Student: How does a small protein grip a surface where greasy side chains lie among acidic ones? The target is phenylacetate-CoA oxygenase subunit PaaJ, and the binder is a 64-residue minibinder.

The target sequence: MVSSRPTVETIWRWLGDVPDPEIPVISVTDLGIVRDVRWEDDHLIVAVTPTYSGCPATAVIDMEIESHLRKMGVENLRLERRLSPPWTTDWVTPEGKEKLRAFGIAPPIEGTAPDGRLNARASRLTGARGVTVACPRCGANDTREQSRFGSTPCKAAYVCNACMEPFDYFKCI

The starting binder: NSEDYARLVPTFPHYLLLRAARAGPRRRRYNIALARYFFNKYEYMFTRRMRRRYFRLLRRAEAQ

In silico complex, binder last:
């Protein structure tokens, strides 16, 4: 009989093993979908924010989190859906960005607006009004957007003008 | 709630297979593999109609 409960730190670690169902190389914590983990009395609260409204993976993500935490011994779990503030690409962790790059997807640039424009803070740091997307294969900055919608709603289609390879740029609305 | 999940979770393998049917060979194989994984894991949630649609979509995606 197990009477101790896992710490919040341990729960965060376990959630790091729950893959995104569309891009399994990254986790729900890498994406910044998990917003908070806390105990309230004997219930574990896991707060999540979906990447966009109407994502077909949202229910699967909830089920994957529940399945994993129950397997690890959490019995009283409540998923809390937070719609405010809405998910932003700025919540993707540094680890998540590196996993995307290694998989051949250009990671989101910090501070970009939903349409790829830099916000005021990021503009001051970079001196640019648009975004430069580096090729995840060769690193060149000479890239162009082919389509605002790549293989999924969360990706834009790009081509590197240096190595001529197509790639996706990760951005969610 | 669990009833919303039973309606929604089976649509994810359908979605992956629709995407696979329009993809190039590498992405097609990848999406088919994901769809098979989630179908097998959550098959108990599929109605008879949802399961028939899954196999119809699978055959279509594999025929590409």
């Amino acid at each position: 009989m197990v009477s101790s409960r896992p710490t919040v730190e341990t729960i965060w670690r376990w959630l790091g093993d729950v893959p995104d169902p569309e891009i399994p190389v990254i986790s729900v914590t890498d994406l910044g979908i998990v917003r908070d983990v806390r105990w309230e009395d004997d219930h574990l609260i896991v707060a999540v924010t979906p990447t966009y409204s109407g994502c077909p993976a949202t229910a699967v993500i909830d089920m994957e989190i529940e399945s994993h935490l129950r397997k690890m011994g959490v019995e009283n779990l409540r998923l809390e859906r937070r719609l405010s503030p809405p998910w932003t690409t700025d919540w993707v962790t540094p680890e998540g960005k590196e996993k995307l790059r290694a998989f051949g997807i250009a990671p989101p640039i910090e501070g970009t607006a939903p349409d790829g424009r830099l916000n005021a803070r990021a503009s001051r740091l970079t001196g640019a009004r648009g975004v430069t997307v580096a090729c995840p294969r060769c690193g060149a900055n000479d890239t162009r957007e082919q389509s605002r919608f790549g293989s999924t709603p969360c990706k834009a289609a790009y081509v590197c003008n240096a190595c001529m390879e197509p790639f996706d740029y990760f951005k969610c609305i | 709630n669990s009833e919303d999940y039973a309606r929604l979770v089976p649509t994810f393998p359908h979605y992956l297979l629709l995407r696979a049917a329009r993809a190039g060979p590498r992405r097609r194989r990848y999406n088919i593999a994901l769809a098979r994984y989630f179908f097998n894991k959550y098959e108990y949630m599929f109605t008879r109609r949802m399961r028939r649609r899954y196999f119809r979509l699978l055959r279509r995606a594999e025929a590409q």

Tutor: It has to cover prolines, alanines, valine and methionine while leaving nearby carboxylates water or a polar partner. Two binder helices face this site. None of these binders has been made or tested, so structures and binding effects alike are computed.

Student: How does Y15Q, in the binder's first helix, change affinity?

Tutor: The prediction is that it rises. Tyr15 hydrogen-bonds to target Glu22, whereas Gln15 rests against target Pro56. A slimmer side chain may fit better here. This mutant becomes the current lead.

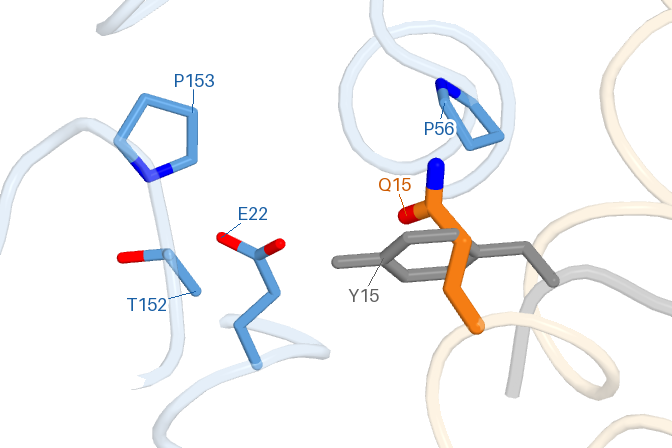
Y15Q near target Glu22 and Pro56, with the old side chain gray, the new one orange and target residues blue. Dashes in these pictures mark polar contacts in a single prediction; the text goes by what most predictions agree on, which may be fewer bonds.

Student: Good or bad for binding: L8A/L34Y, one swap in each helix?

Tutor: Very bad, as modelled. In the current lead, Leu8 touches target Ala59 and Leu34 touches target Pro24, but the mutant has no reliable placement. Shrinking one leucine or enlarging the other could spoil the fit.

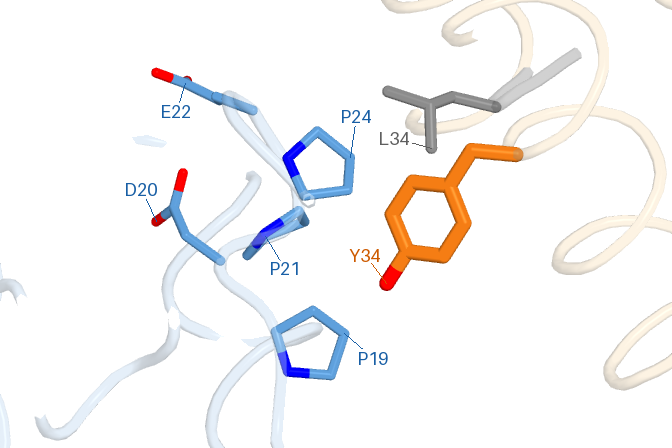
L34Y near target Pro21, Glu22 and Pro24.

Student: Is F12R/R27K expected to keep, gain or lose binding?

Tutor: It is expected to lose a great deal. Phe12, on the first helix, nestles among target Pro21, Glu22, Pro56, Ala57 and Val60, while Arg27, on the second, has no stable partner in the current lead. The mutant docks uncertainly. Burying a charge in that mostly nonpolar patch is a plausible cause, though the swaps are not separated.

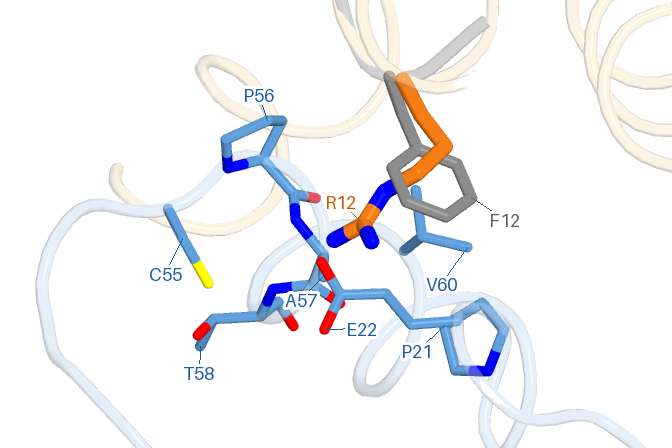
F12R overlaid on the earlier pose, among target Pro21, Pro56 and Val60.

Student: Is binding impaired by K41A/Y42F, in the second helix?

Tutor: Yes, severely, the prediction says. Lys41 forms a salt bridge with target Glu64, and Tyr42 hydrogen-bonds to that glutamate while leaning on target Met63. The swaps remove both the charge and the hydroxyl, which may be why no dependable complex emerges.

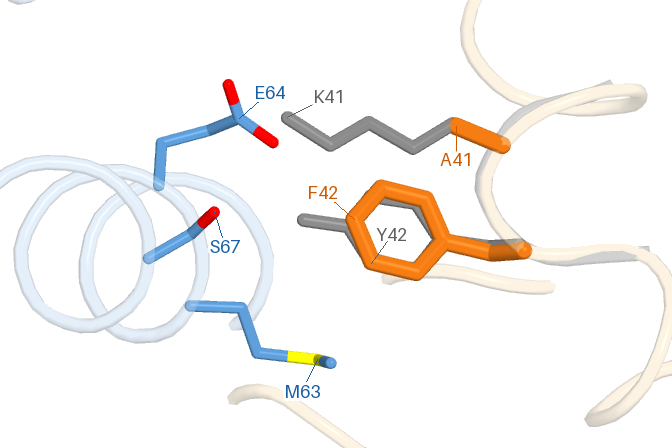
K41A/Y42F overlaid on the earlier pose, beside target Met63 and Glu64.

Student: Does R27I/L34Y make this a better binder?

Tutor: No, it is predicted to be much worse, with no clear docking position. Both mutants carrying Tyr34 fare badly, so the space by target Pro24 may suit leucine better, but each has another swap that could be responsible.

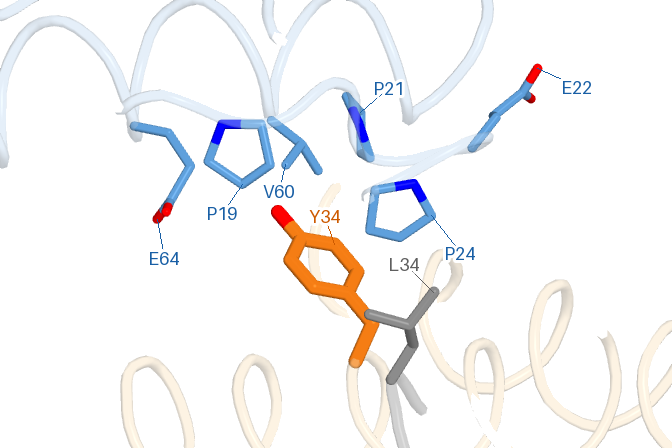
L34Y with target Pro21, Pro24 and Val60.

Student: What does L8Y/R27L do to affinity?

Tutor: Predicted affinity falls sharply, and the new side chains cannot be located with confidence. Tyrosine may be too bulky where Leu8 meets target Ala59, or losing the binder's Arg27 may matter.

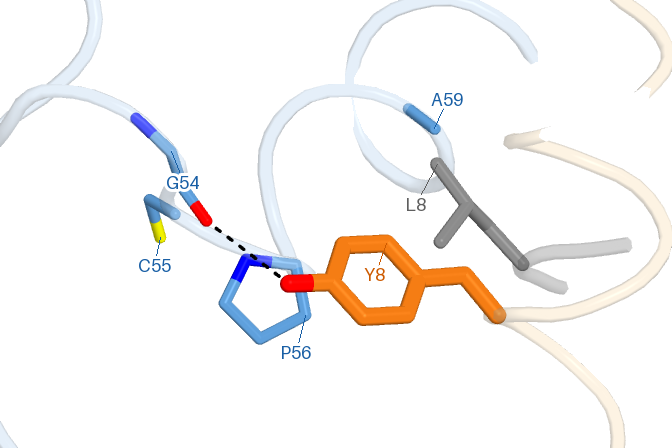
L8Y near target Pro56 and Ala59.

Student: Is F38L, in the second helix, good or bad?

Tutor: Bad for predicted binding, by a wide margin. Phe38 covers target Pro21 and Val60, linking a loop to a helix. With leucine the binder finds no settled position, suggesting that spanning them takes a broad ring.

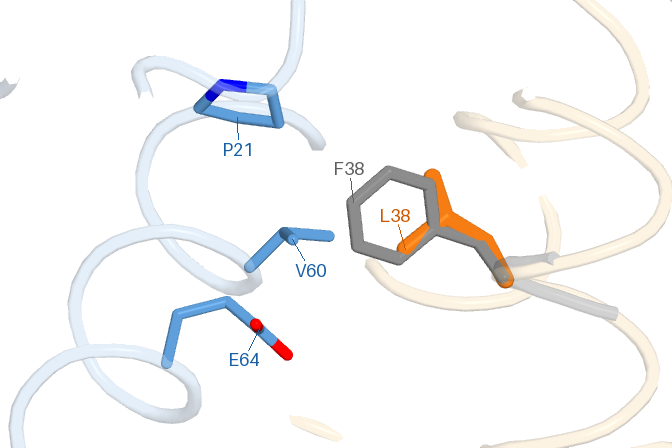
F38L overlaid on the earlier pose, with target Pro21, Val60 and Glu64.

Student: Should L8A/R19Q keep, gain or lose binding?

Tutor: A heavy loss is expected. These first-helix swaps trim the leucine touching target Ala59 and remove the charge that pairs Arg19 with target Glu22. The resulting complex is uncertain, and either could be to blame.

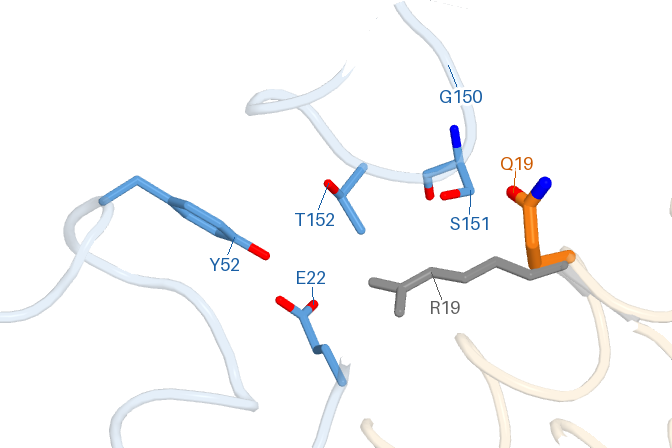
R19Q overlaid on the earlier pose, near target Glu22 and Thr152.

Student: Does R27A alone impair binding?

Tutor: Yes, modelled binding is badly impaired, with no trustworthy arrangement. Arg27 holds no lasting contact in the current lead, so the contacts do not explain this. It does warn against blaming the partner swap in the other mutants that replace Arg27.

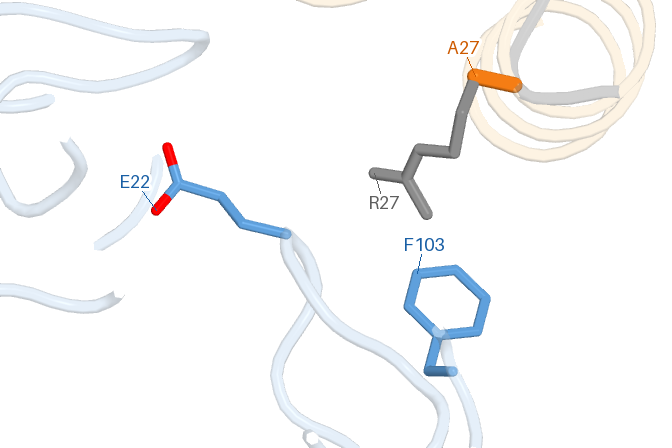
R27A overlaid on the earlier pose, with target Glu22 and Phe103.

Student: Does Q15S/F38W make a better binder?

Tutor: Yes, it is predicted to. Ser15 touches target Pro56, as Gln15 does. Trp38 still covers target Pro21 and Val60, but also reaches Glu64 and hydrogen-bonds to the Pro21 backbone. Binder Leu8 slips off target Ala59. Tryptophan's larger ring and its NH could explain the gain, though serine may contribute. Both swaps enter the current lead.

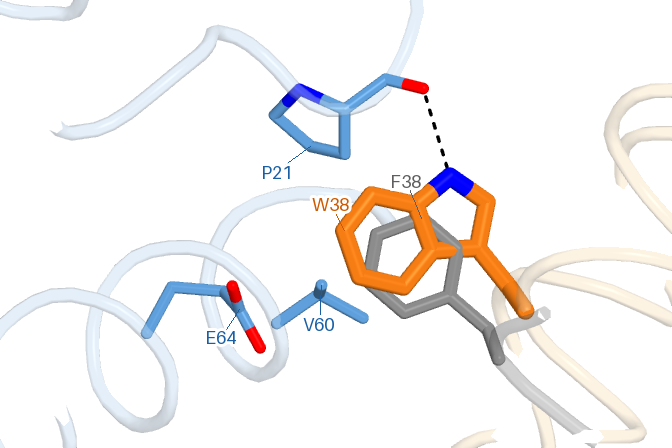
F38W with target Pro21, Val60 and Glu64.

Student: How does D4Y/R27A change affinity?

Tutor: It raises predicted affinity. Asp4, early in the first helix, has no regular partner, whereas Tyr4 lies against target Ala59. Arg27, which in this background pairs with target Asp168, gives way to an alanine touching target Ser151. Binder Tyr5 gains a hydrogen bond and packing with target Glu66, Leu8 returns to target Ala59, and Tyr30 leaves target Phe103.

Since R27A alone fares badly in the earlier background, its effect may depend on Tyr4, Ser15 or Trp38 in the binder. This mutant is now the current lead.

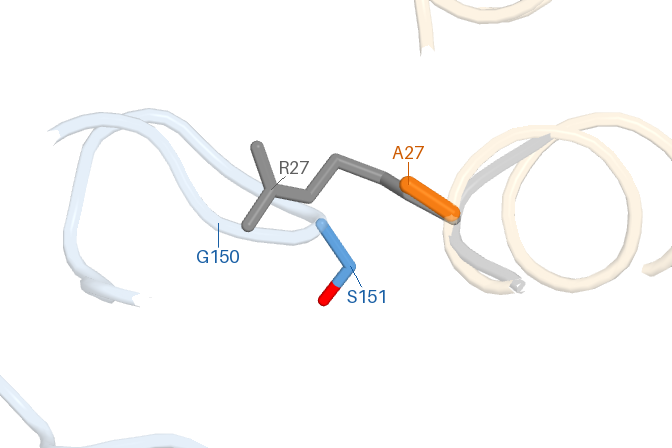
R27A near target Gly150 and Ser151, with the old binder overlaid on the new pose.

Student: Good or bad for binding: R19Q by itself?

Tutor: Neither, by prediction. Arg19 pairs with target Glu22 and touches Pro153 of the target. Gln19 only grazes that region, while binder Ser15 picks up target Pro56. The salt bridge seems dispensable here, but the swap is not carried forward.

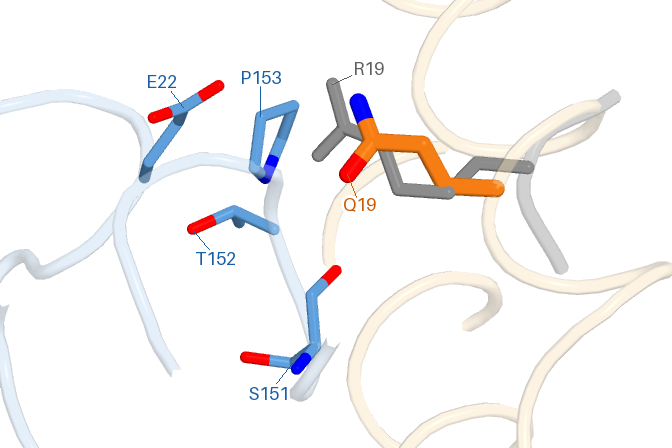
R19Q near target Glu22, Ser151, Thr152 and Pro153.

Student: Would Y42E keep, gain or lose binding?

Tutor: It is expected to lose heavily. Tyr42 offers a ring to target Met63 and a hydroxyl to target Glu64, while the mutant has no convincing fit. Glutamate presumably covers the methionine poorly and repels the neighboring acid.

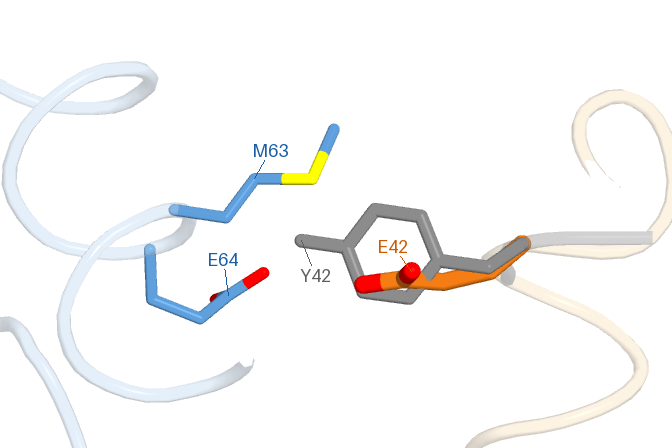
Y42E overlaid on the earlier pose, beside target Met63 and Glu64.

Student: Is binding impaired by K41W/Y42K?

Tutor: Yes, greatly, as computed. Lys41 and Tyr42, both polar partners of target Glu64, are replaced, and the binder's position becomes unclear. A lysine one place along apparently cannot compensate, perhaps because the helix points it elsewhere.

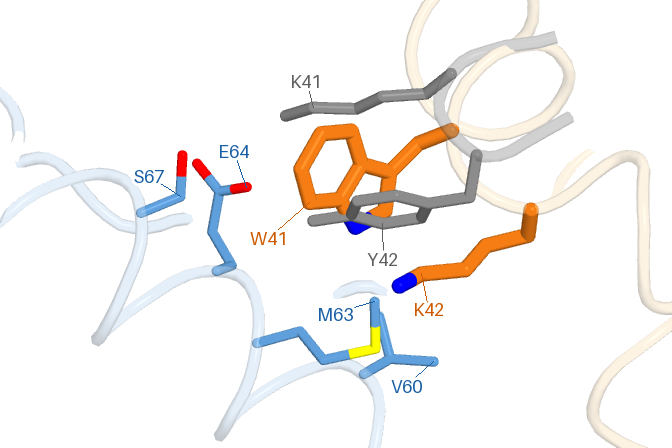
K41W/Y42K near target Val60, Met63 and Glu64.

Student: Does V9I/F12Y, in the first helix, improve the binder?

Tutor: No, predicted binding is about the same. Ile9 touches target Ala59, Val60 and Met63, just as Val9 does. Tyr12 keeps the phenylalanine's contacts and adds a hydrogen bond to target Glu22, which may only repay the cost of shedding water. The current lead stays.

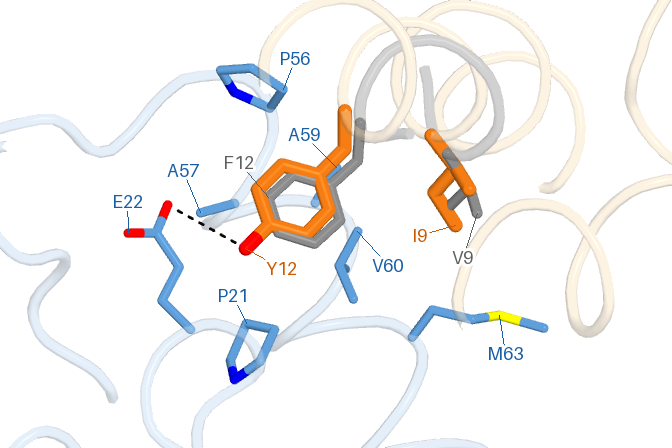
V9I/F12Y among target Glu22, Pro56, Val60 and Met63.

Student: How does F12L/Y30L affect affinity?

Tutor: It leaves predicted affinity roughly unchanged. Leu12 holds the same patch as Phe12, except for target Pro56. On the second helix, Leu30 gives up tyrosine's hydrogen bond to the target's Glu22 backbone and its contact with target Ser151. Binder Tyr4 leaves target Ala59, while Tyr5 gains that contact and shifts its hydrogen bond from target Glu66 to Asp62. The interface seems able to adjust, but neither swap is kept.

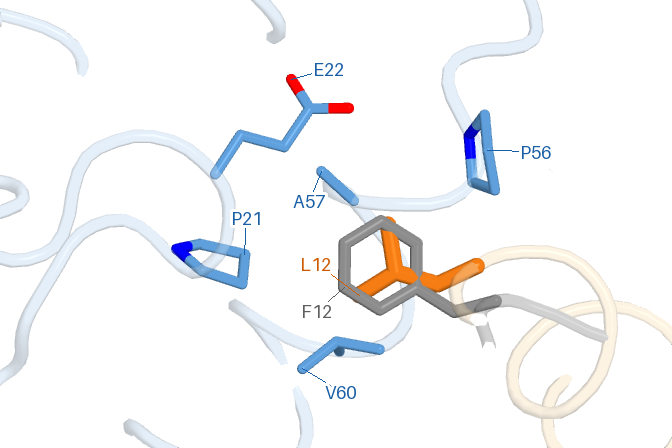
F12L among target Pro21, Pro56, Ala57 and Val60.

Student: Is M45L, in the second helix, good or bad?

Tutor: Neither, in the model. Leucine rests on target Met63 as Met45 does, and binder Tyr42 adds packing against target Glu64. Either greasy side chain seems to serve, and the current lead keeps methionine.

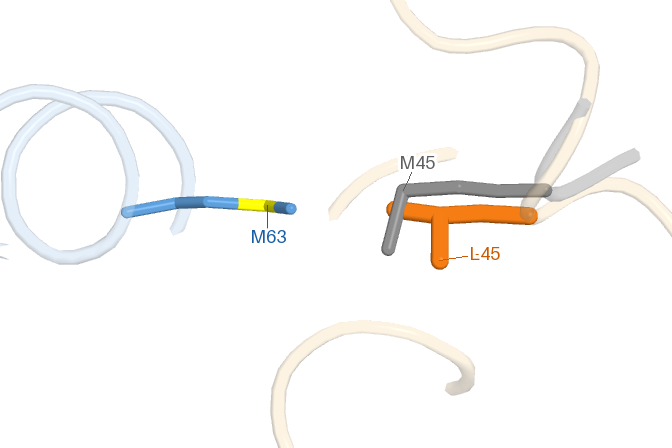
M45L beside target Met63.

Student: Is W38Y expected to keep, gain or lose binding?

Tutor: It is expected to keep it. Tyr38 touches only target Pro21, giving up the backbone hydrogen bond and the contacts with target Val60 and Glu64. Set beside leucine's result in an earlier background, this suggests that an aromatic ring matters more than those extra contacts. Trp38 stays.

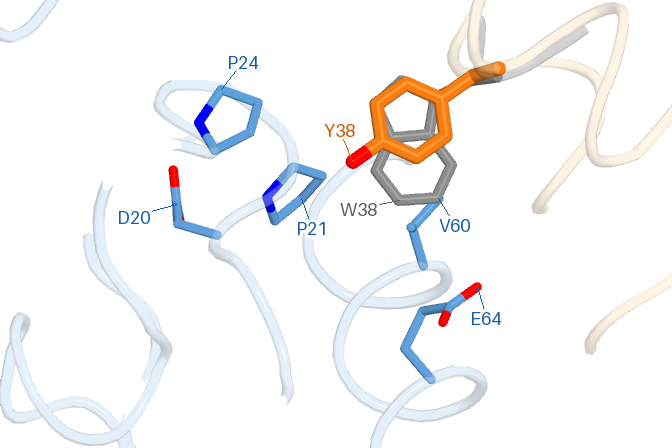
W38Y with target Pro21, Val60 and Glu64.

Student: Does Y5E/F12N, in the first helix, impair binding?

Tutor: Yes, a large loss is predicted. Tyr5 lies across target Asp62, Met63 and Glu66, where glutamate would face like charges, and Asn12 would put a small polar group in the mostly nonpolar patch under Phe12. Either could explain why no credible complex forms.

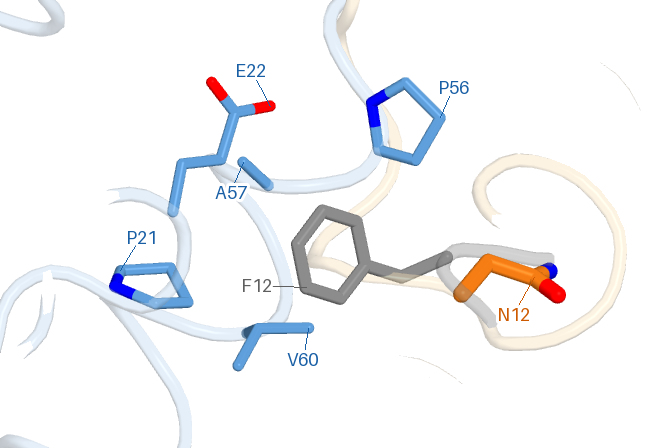
F12N overlaid on the earlier pose, among target Pro21, Pro56 and Val60.

Student: Which design ranks best overall?

Tutor: The one carrying D4Y/Y15S/R27A/F38W relative to the start. It is predicted to bind far better, with a confidently modelled interface.

Its sequence: NSEYYARLVPTFPHSLLLRAARAGPRARRYNIALARYWFNKYEYMFTRRMRRRYFRLLRRAEAQ

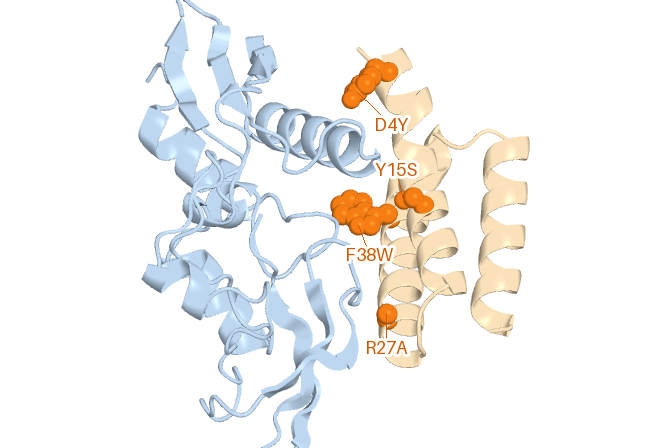
The final complex, with the target pale blue, the binder pale orange and side chains that differ from the start as orange spheres.

Student: What does this target want from a binder?

Tutor: The predictions favor a nonpolar center over the target's Pro21 and Val60. Binder position 12 accepts phenylalanine, tyrosine or leucine, while position 38 favors an aromatic ring. Valine or isoleucine at 9 and methionine or leucine at 45 extend the cover to target Met63.

At the acidic rim, they favor Lys41 and Tyr42 together facing target Glu64, and Tyr5 beside target Asp62 and Glu66. The best design also has Tyr4 on target Ala59 and small residues at 15 and 27, although Ala27 succeeds only in company with other swaps. The binder's Arg19 and Tyr30 appear replaceable.

They disfavor leucine at binder position 38 and glutamate at 42. On the weaker evidence of paired swaps, they also argue against arginine or asparagine at 12, an acid at 5, and resizing Leu8 or Leu34.